# Side-chain replacements in a minibinder against UPF0102 protein GPUN_2166

The binder covers one face of a helix and the edge of a neighbouring strand on UPF0102 protein GPUN_2166, from Alteromonadaceae.

Target sequence: MQSDTKHDQGKRAGQVAESKAKHYLESQGLRFIMQNFRVPQGEIDLIFKDMQQWVFVEVKYRGSSIRGHAAEYFTASKRSKMNKAIMCFLQQRNLNIHHTSLRIDVIAIDDTKLTWLDSV

Starting binder, 93 residues: MSETEEMEKKVEDFLKSKGIKNVKAFAFIRPNGDIHIIVKDLSEEKKEKIDKLKKSGEFKELFKLFDEFLEKRGGKPSYEVRITENQAVIVIQ

Predicted structure:
């Protein structure tokens, strides 16, 4: 049962944003694989396939600093942690990074305004 | 209620008026101004009903409501209804 509201409200807002991003990317033809892949080294919000290519998605939402350009959505530090999580994901599936087609996309949601930055 | 929430409700109410209940719509605005309204998690039965509405031209009723609602955009919007594996997507350009 739900009883704690402070942490749960922030958590629900993030989950709603991720669900919206998921449905949008599906509407664009990407095949959903999983969400919230987490390892000690980092995390991946959403994972899709676009034909034969793996697509790893970072979701930014209202309550984060969302400003203009791709660099403002996806910092070098966040990219480094995500790269580590991607390597873990590939290893768990016995995929060789050098023989695996992949990309990182960013979905930025500010209320209902949605920006999709592919291949960041 | 925000502009996109009003559009979501108009889609949900329109579908309900056509016997398609318990659907949820999400509206997104792209940087170029295009609007995508996604009706998610559709059963095969609901997809078939929506496809019939598309083929019968009944979505024109909804488009007239959007024409009025979006009047200040300028120009005349174009509309497309797409049906995917588990969604219907209304695209307003």
């Amino acid at each position: 049962m739900q009883s704690d509201t402070k942490h749960d409200q922030g958590k629900r807002a993030g989950q709603v944003a991720e669900s919206k991003a998921k449905h949008y990317l599906e509407s664009q033809g990407l095949r959903f694989i999983m969400q919230n892949f987490r390892v000690p080294q980092g995390e991946i919000d959403l994972i899709f396939k676009d034909m034969q290519q793996w697509v790893f998605v970072e979701v930014k939402y209202r309550g984060s600093s969302i400003r203009g350009h791709a660099a403002e959505y996806f910092t070098a530090s966040k990219r480094s942690k995500m790269n580590k999580a991607i390597m873990c994901f590939l290893q768990q599936r016995n995929l060789n990074i050098h023989h695996t087609s992949l990309r990182i996309d960013v979905i930025a949601i500010d209320d209902t305004k949605l920006t999709w930055l592919d291949s960041v | 209620m925000s502009e996109t929430e009003e559009m979501e409700k108009k889609v949900e109410d329109f579908l309900k008026s056509k016997g398609i209940k318990n659907v949820k719509a999400f509206a997104f605005i792209r940087p170029n101004g295009d609007i995508h309204i996604i009706v998610k998690d559709l059963s095969e039965e609901k997809k078939e009903k929506i496809d019939k509405l598309k083929k019968s031209g009944e979505f024109k009723e909804l488009f007239k409501l959007f024409d009025e609602f979006l009047e200040k955009r300028g120009g005349k919007p174009s509309y497309e209804v797409r049906i995917t594996e588990n969604q219907a997507v209304i695209v307003i350009q």

The binder's sheet lies across K20, H23, Y24 and S27 of the target helix, while its first strand pairs with the target backbone at T112 and L114. All structures and binding effects described here are computed and await experimental testing.

## Trial 1: Q87K

Binder Q87, on strand 4, hydrogen-bonds to the backbone of target H23 and S27. Replacing it with lysine is predicted to be deleterious, so glutamine stays. The variant has no reliable binding pose, perhaps because lysine cannot reproduce the amide's bonding geometry.

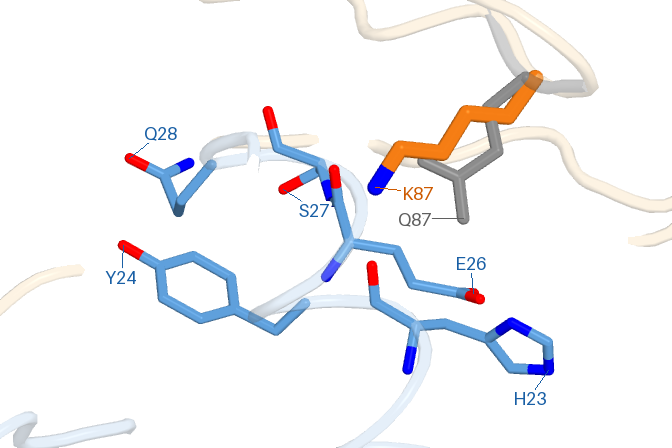
Q87K overlaid on the earlier pose near target H23, E26 and S27, with the old side chain gray, the new one orange and target residues blue. These views use one predicted model apiece and draw its polar contacts as dashes; the text counts only contacts that most of the models share.

## Trial 2: F26E/H36Y

Binder F26, on strand 1, rests against target K20, and H36, on strand 2, against target Y24. The pair comes out behind in the prediction and is dropped. The binder cannot be placed with confidence, and the two effects cannot be separated.

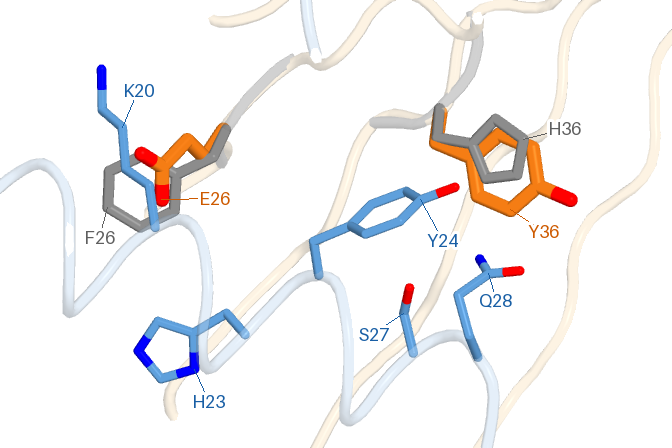
F26E/H36Y overlaid on the earlier pose near target K20, H23 and Y24.

## Trial 3: V89L

Binder V89, on strand 4, contacts target S27. With leucine, predicted binding is improved, and the replacement is kept. Leucine only grazes target S27 and Q28, but binder H36 and Q87 gain hydrogen bonds to target Y24 and H23, respectively, and binder T84 meets target S27. The longer side chain may adjust how the sheet sits on the helix.

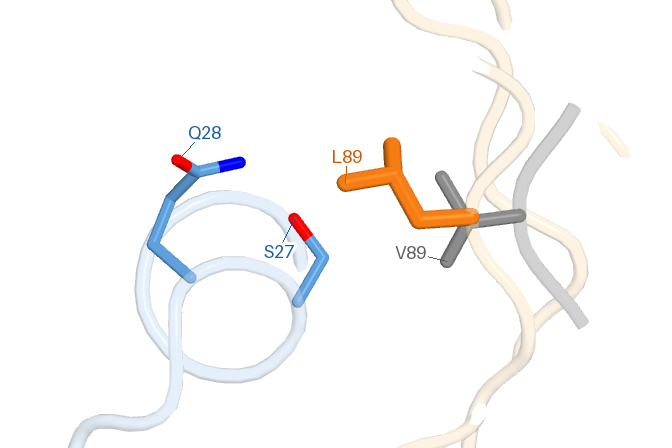
V89L beside target S27 and Q28.

## Trial 4: L89I

Binder L89, in light contact with target S27 and Q28, becomes isoleucine. This is predicted to be strongly harmful, and leucine remains. No dependable pose emerges. Isoleucine and valine both branch at the β-carbon, suggesting that this shape fits less well here.

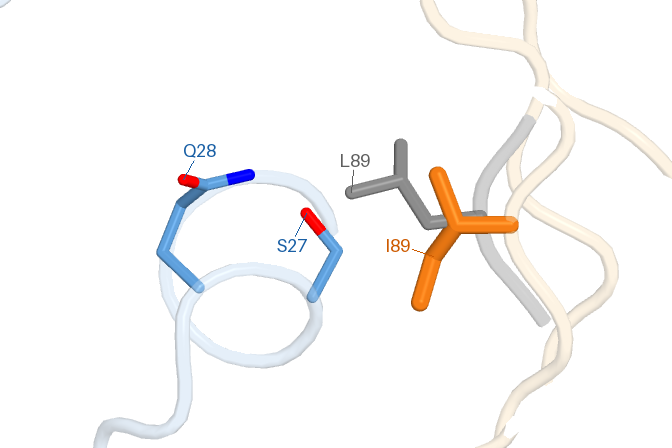
L89I beside target S27 and Q28.

## Trial 5: R30D/H36Y

Binder R30, on strand 1, and H36 both lie against target Y24 and hydrogen-bond to it. R30 also bonds to the backbone of target L114, and H36 to target Q28. The variant is far inferior by the score and is discarded. Its pose is uncertain, plausibly because both partners of target Y24 change at once.

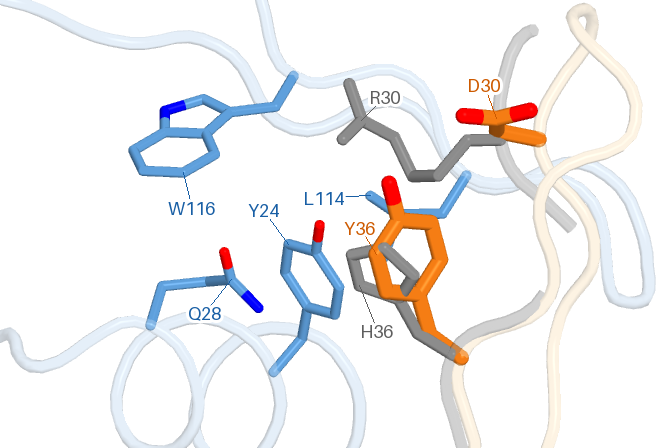
R30D/H36Y overlaid on the earlier pose near target Y24, Q28 and L114.

## Trial 6: F26D

In the best design so far, binder F26 leans on target K20 and H23. Aspartate is predicted to be beneficial and is carried forward. It only brushes K20, and binder Q87 loses a hydrogen bond to target H23, so the contacts do not explain the gain. Tolerance of an acid here casts some suspicion on H36Y in trial 2.

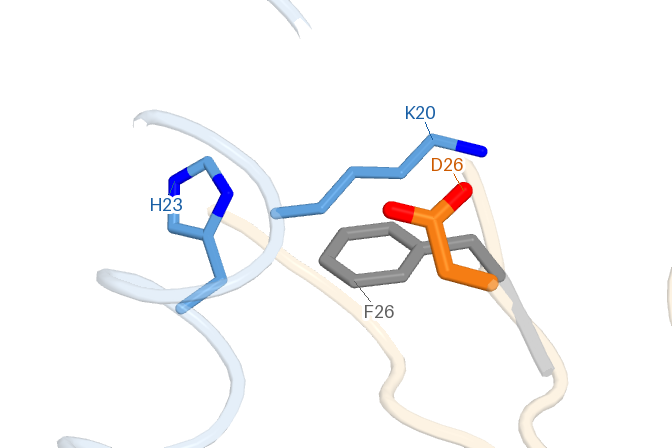
F26D beside target K20 and H23.

## Trial 7: R30S

Binder R30 lies along target Y24 and hydrogen-bonds to the backbone of target L114. With serine, predicted binding is sharply reduced, so arginine stays. No convincing pose is found. Serine, like aspartate earlier, is probably too short to link the target's helix and strand.

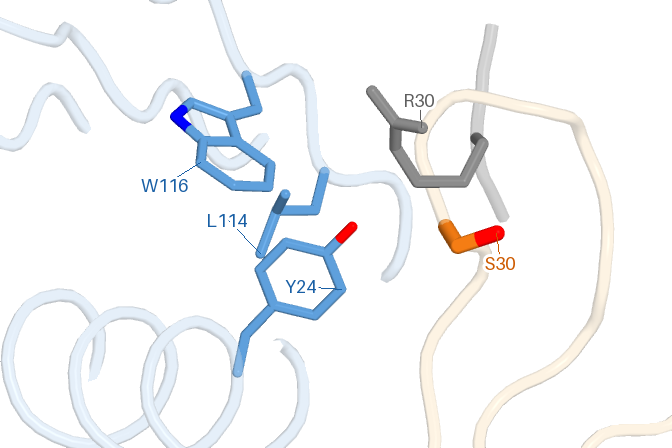
R30S beside target Y24, L114 and W116.

## Trial 8: K40Y

Binder K40, on strand 2, sits against target H23. Tyrosine comes out ahead in the prediction and is adopted. It keeps that contact, while binder D26 gains a salt bridge to target K20. An aromatic ring probably offers the histidine a broader surface than a flexible lysine does.

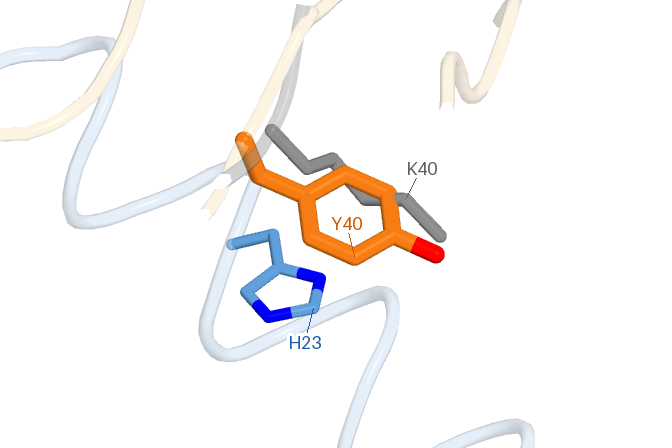
K40Y beside target H23.

## Trial 9: I38V

Binder I38, on strand 2, touches target Y24 and S27. Shortening it to valine is predicted to be helpful, and the change is retained. Both V38 and binder Q87 now contact target H23, although the salt bridge to target K20 and the bond from binder H36 to target Q28 disappear. The smaller side chain may let the helix settle closer.

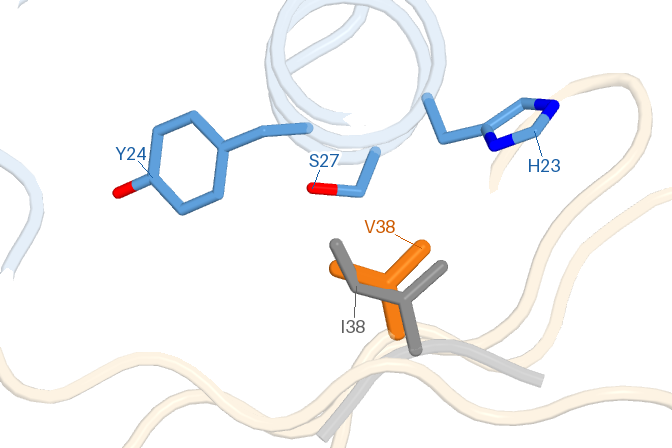
I38V beside target H23, Y24 and S27.

## Trial 10: F28Y/Q87S

Binder F28, on strand 1, nestles among target K20, Y24 and L114, while Q87 touches and hydrogen-bonds to target H23, E26 and S27. The double replacement is superior by the score and becomes the best design so far.

Y28 keeps the same partners, whereas S87 touches only target S27. Binder N86 gains a hydrogen bond to target E26, binder D41 approaches that like charge, and binder R30 no longer lies against target Y24. Neither replacement can be credited alone.

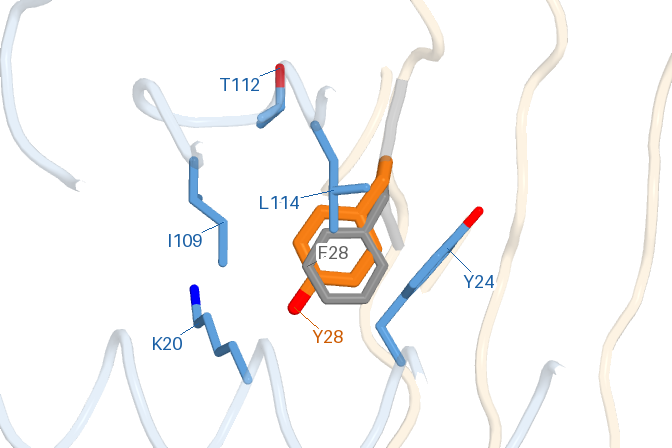
F28Y beside target K20, Y24 and L114.

## Trial 11: E85Q/S87D

Binder E85, in a loop, skims target R31, and S87 rests on target S27. Together the replacements are predicted to be highly deleterious, and neither is kept. Q85 has no stable contact, while D87 still touches S27 but lies near target E26. Repulsion between the acids is a likely contributor, though E85Q may also matter.

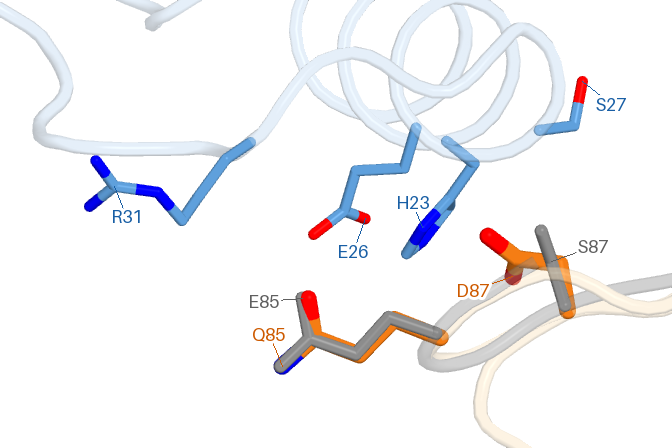
E85Q/S87D beside target E26, S27 and R31.

## Trial 12: Y40F

Binder Y40, which covers target H23, loses its hydroxyl. Predicted binding is essentially unchanged, and tyrosine stays. Phenylalanine makes the same contact, suggesting that the ring is what counts.

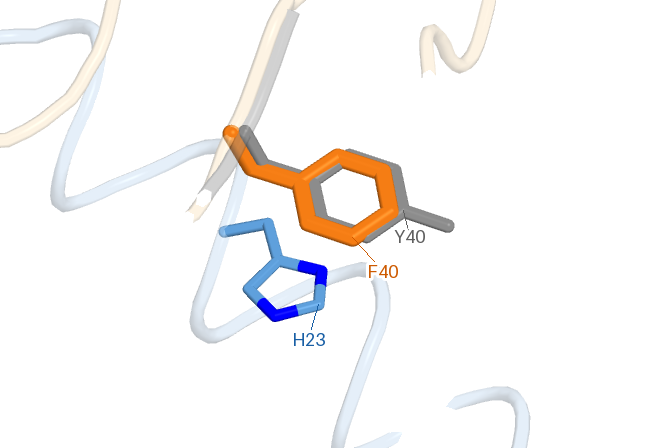
Y40F beside target H23.

## Trial 13: I29E

Binder I29, on strand 1, forms backbone hydrogen bonds with target T112 and L114. Glutamate is predicted to be neutral and is not adopted. The bonds persist, presumably because they do not involve the side chain.

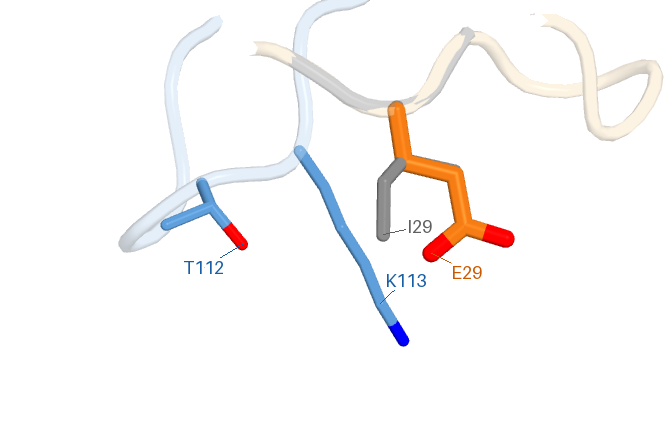
I29E beside target T112 and K113.

## Trial 14: I29Y

Binder I29, paired with target T112 and L114, now becomes tyrosine. The variant comes out about level in the prediction, so isoleucine remains. The pairing holds, and added packing against T112 brings no evident benefit.

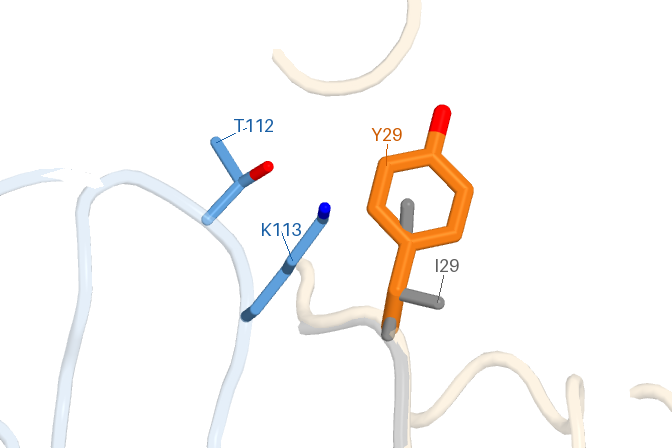
I29Y beside target T112 and K113.

## Trial 15: N86H

Binder N86, in a loop, hydrogen-bonds to target E26. Histidine is predicted to be harmless but offers no gain, and asparagine stays. Only a faint contact with E26 survives, so the bond appears dispensable.

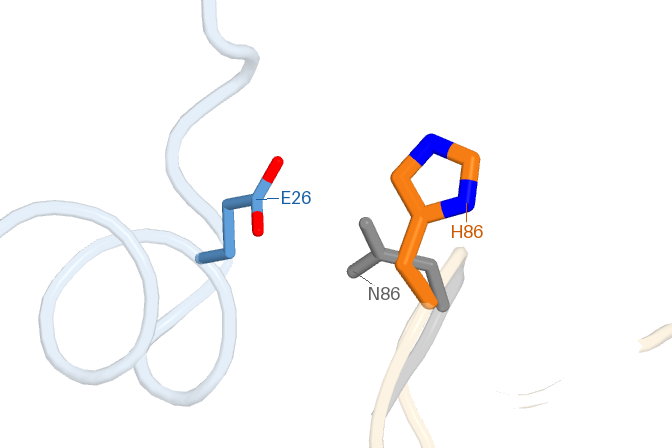
N86H beside target E26.

## Trial 16: S87E

Binder S87 abuts target S27. With glutamate, predicted binding is reduced, and serine is retained. E87 touches target H23 and hydrogen-bonds to it and to the S27 backbone, but it also approaches target E26. As with aspartate here, repulsion may outweigh the favorable contacts.

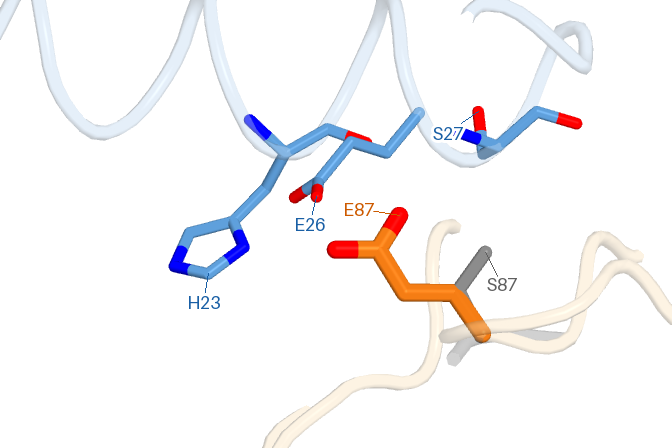
S87E beside target H23, E26 and S27.

## Trial 17: N86V

Binder N86, hydrogen-bonded to target E26, becomes valine. The replacement is predicted to be neutral and is not carried forward. Valine simply rests against E26, again implying that this loop position does not need the bond.

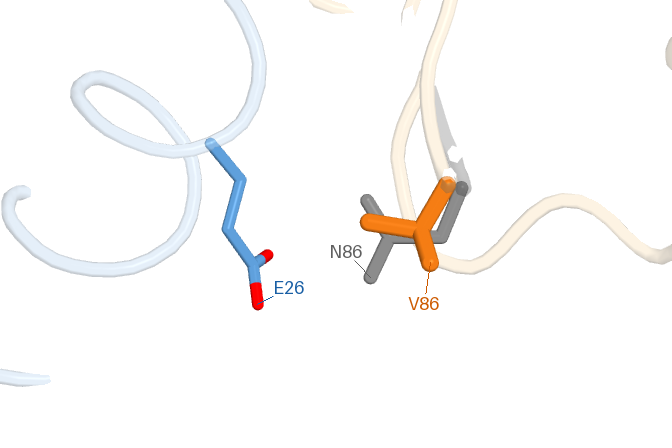
N86V beside target E26.

## Trial 18: Y28S/Y40R

Binder Y28 contacts target K20, Y24 and L114, and Y40 contacts target H23. The pair comes out far behind in the prediction, so both tyrosines stay.

S28 reaches only target L114, while R40 keeps the H23 contact and adds a hydrogen bond. Binder D41 also bonds to H23, and binder R30 again lies against target Y24. However, binder T84 loses its bond to the target E26 backbone, and binder S87 leaves target S27. Losing the ring at binder position 28 is a plausible cause, but its effect is not isolated.

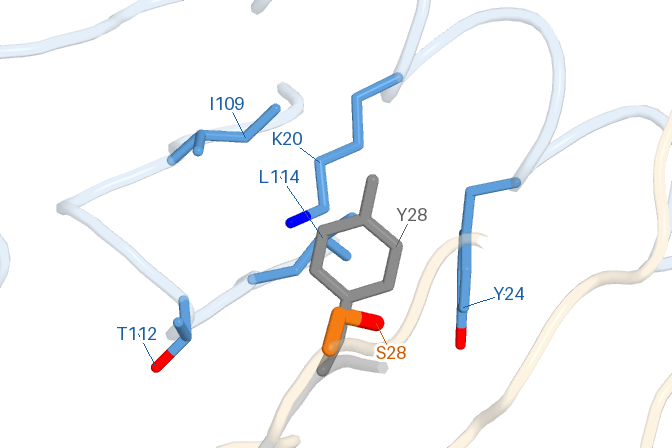
Y28S beside target K20, Y24 and L114.

## V89L/F26D/K40Y/I38V/F28Y/Q87S

The best design overall is that of trial 10. Its predicted binding is greatly improved over the start, and its interface is modelled with confidence.

Final sequence: MSETEEMEKKVEDFLKSKGIKNVKADAYIRPNGDIHIVVYDLSEEKKEKIDKLKKSGEFKELFKLFDEFLEKRGGKPSYEVRITENSALIVIQ

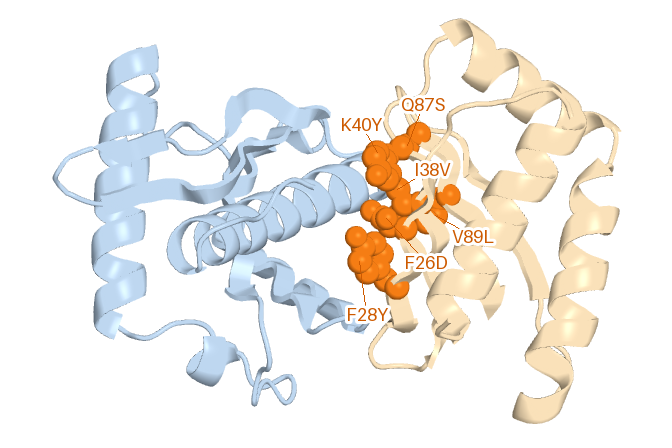
The final complex, with the target pale blue, the binder pale orange and side chains that differ from the start as orange spheres.

The predictions favor a binder that pairs with the target strand at T112 and L114 while surrounding target Y24. On the binder, this means arginine at 30, probably supported by an aromatic ring at 28 and histidine at 36, although those two are changed only in pairs. Along the target helix, they favor binder valine at 38, an aromatic ring at 40, leucine at 89, and aspartate over phenylalanine at 26. Binder position 87, near target E26, appears best left polar and uncharged, whereas 29 and 86 tolerate varied side chains. The binder features to avoid are short residues at 30, β-branching at 89, charge at 87 and, less certainly, tyrosine at 36 or a small residue at 28.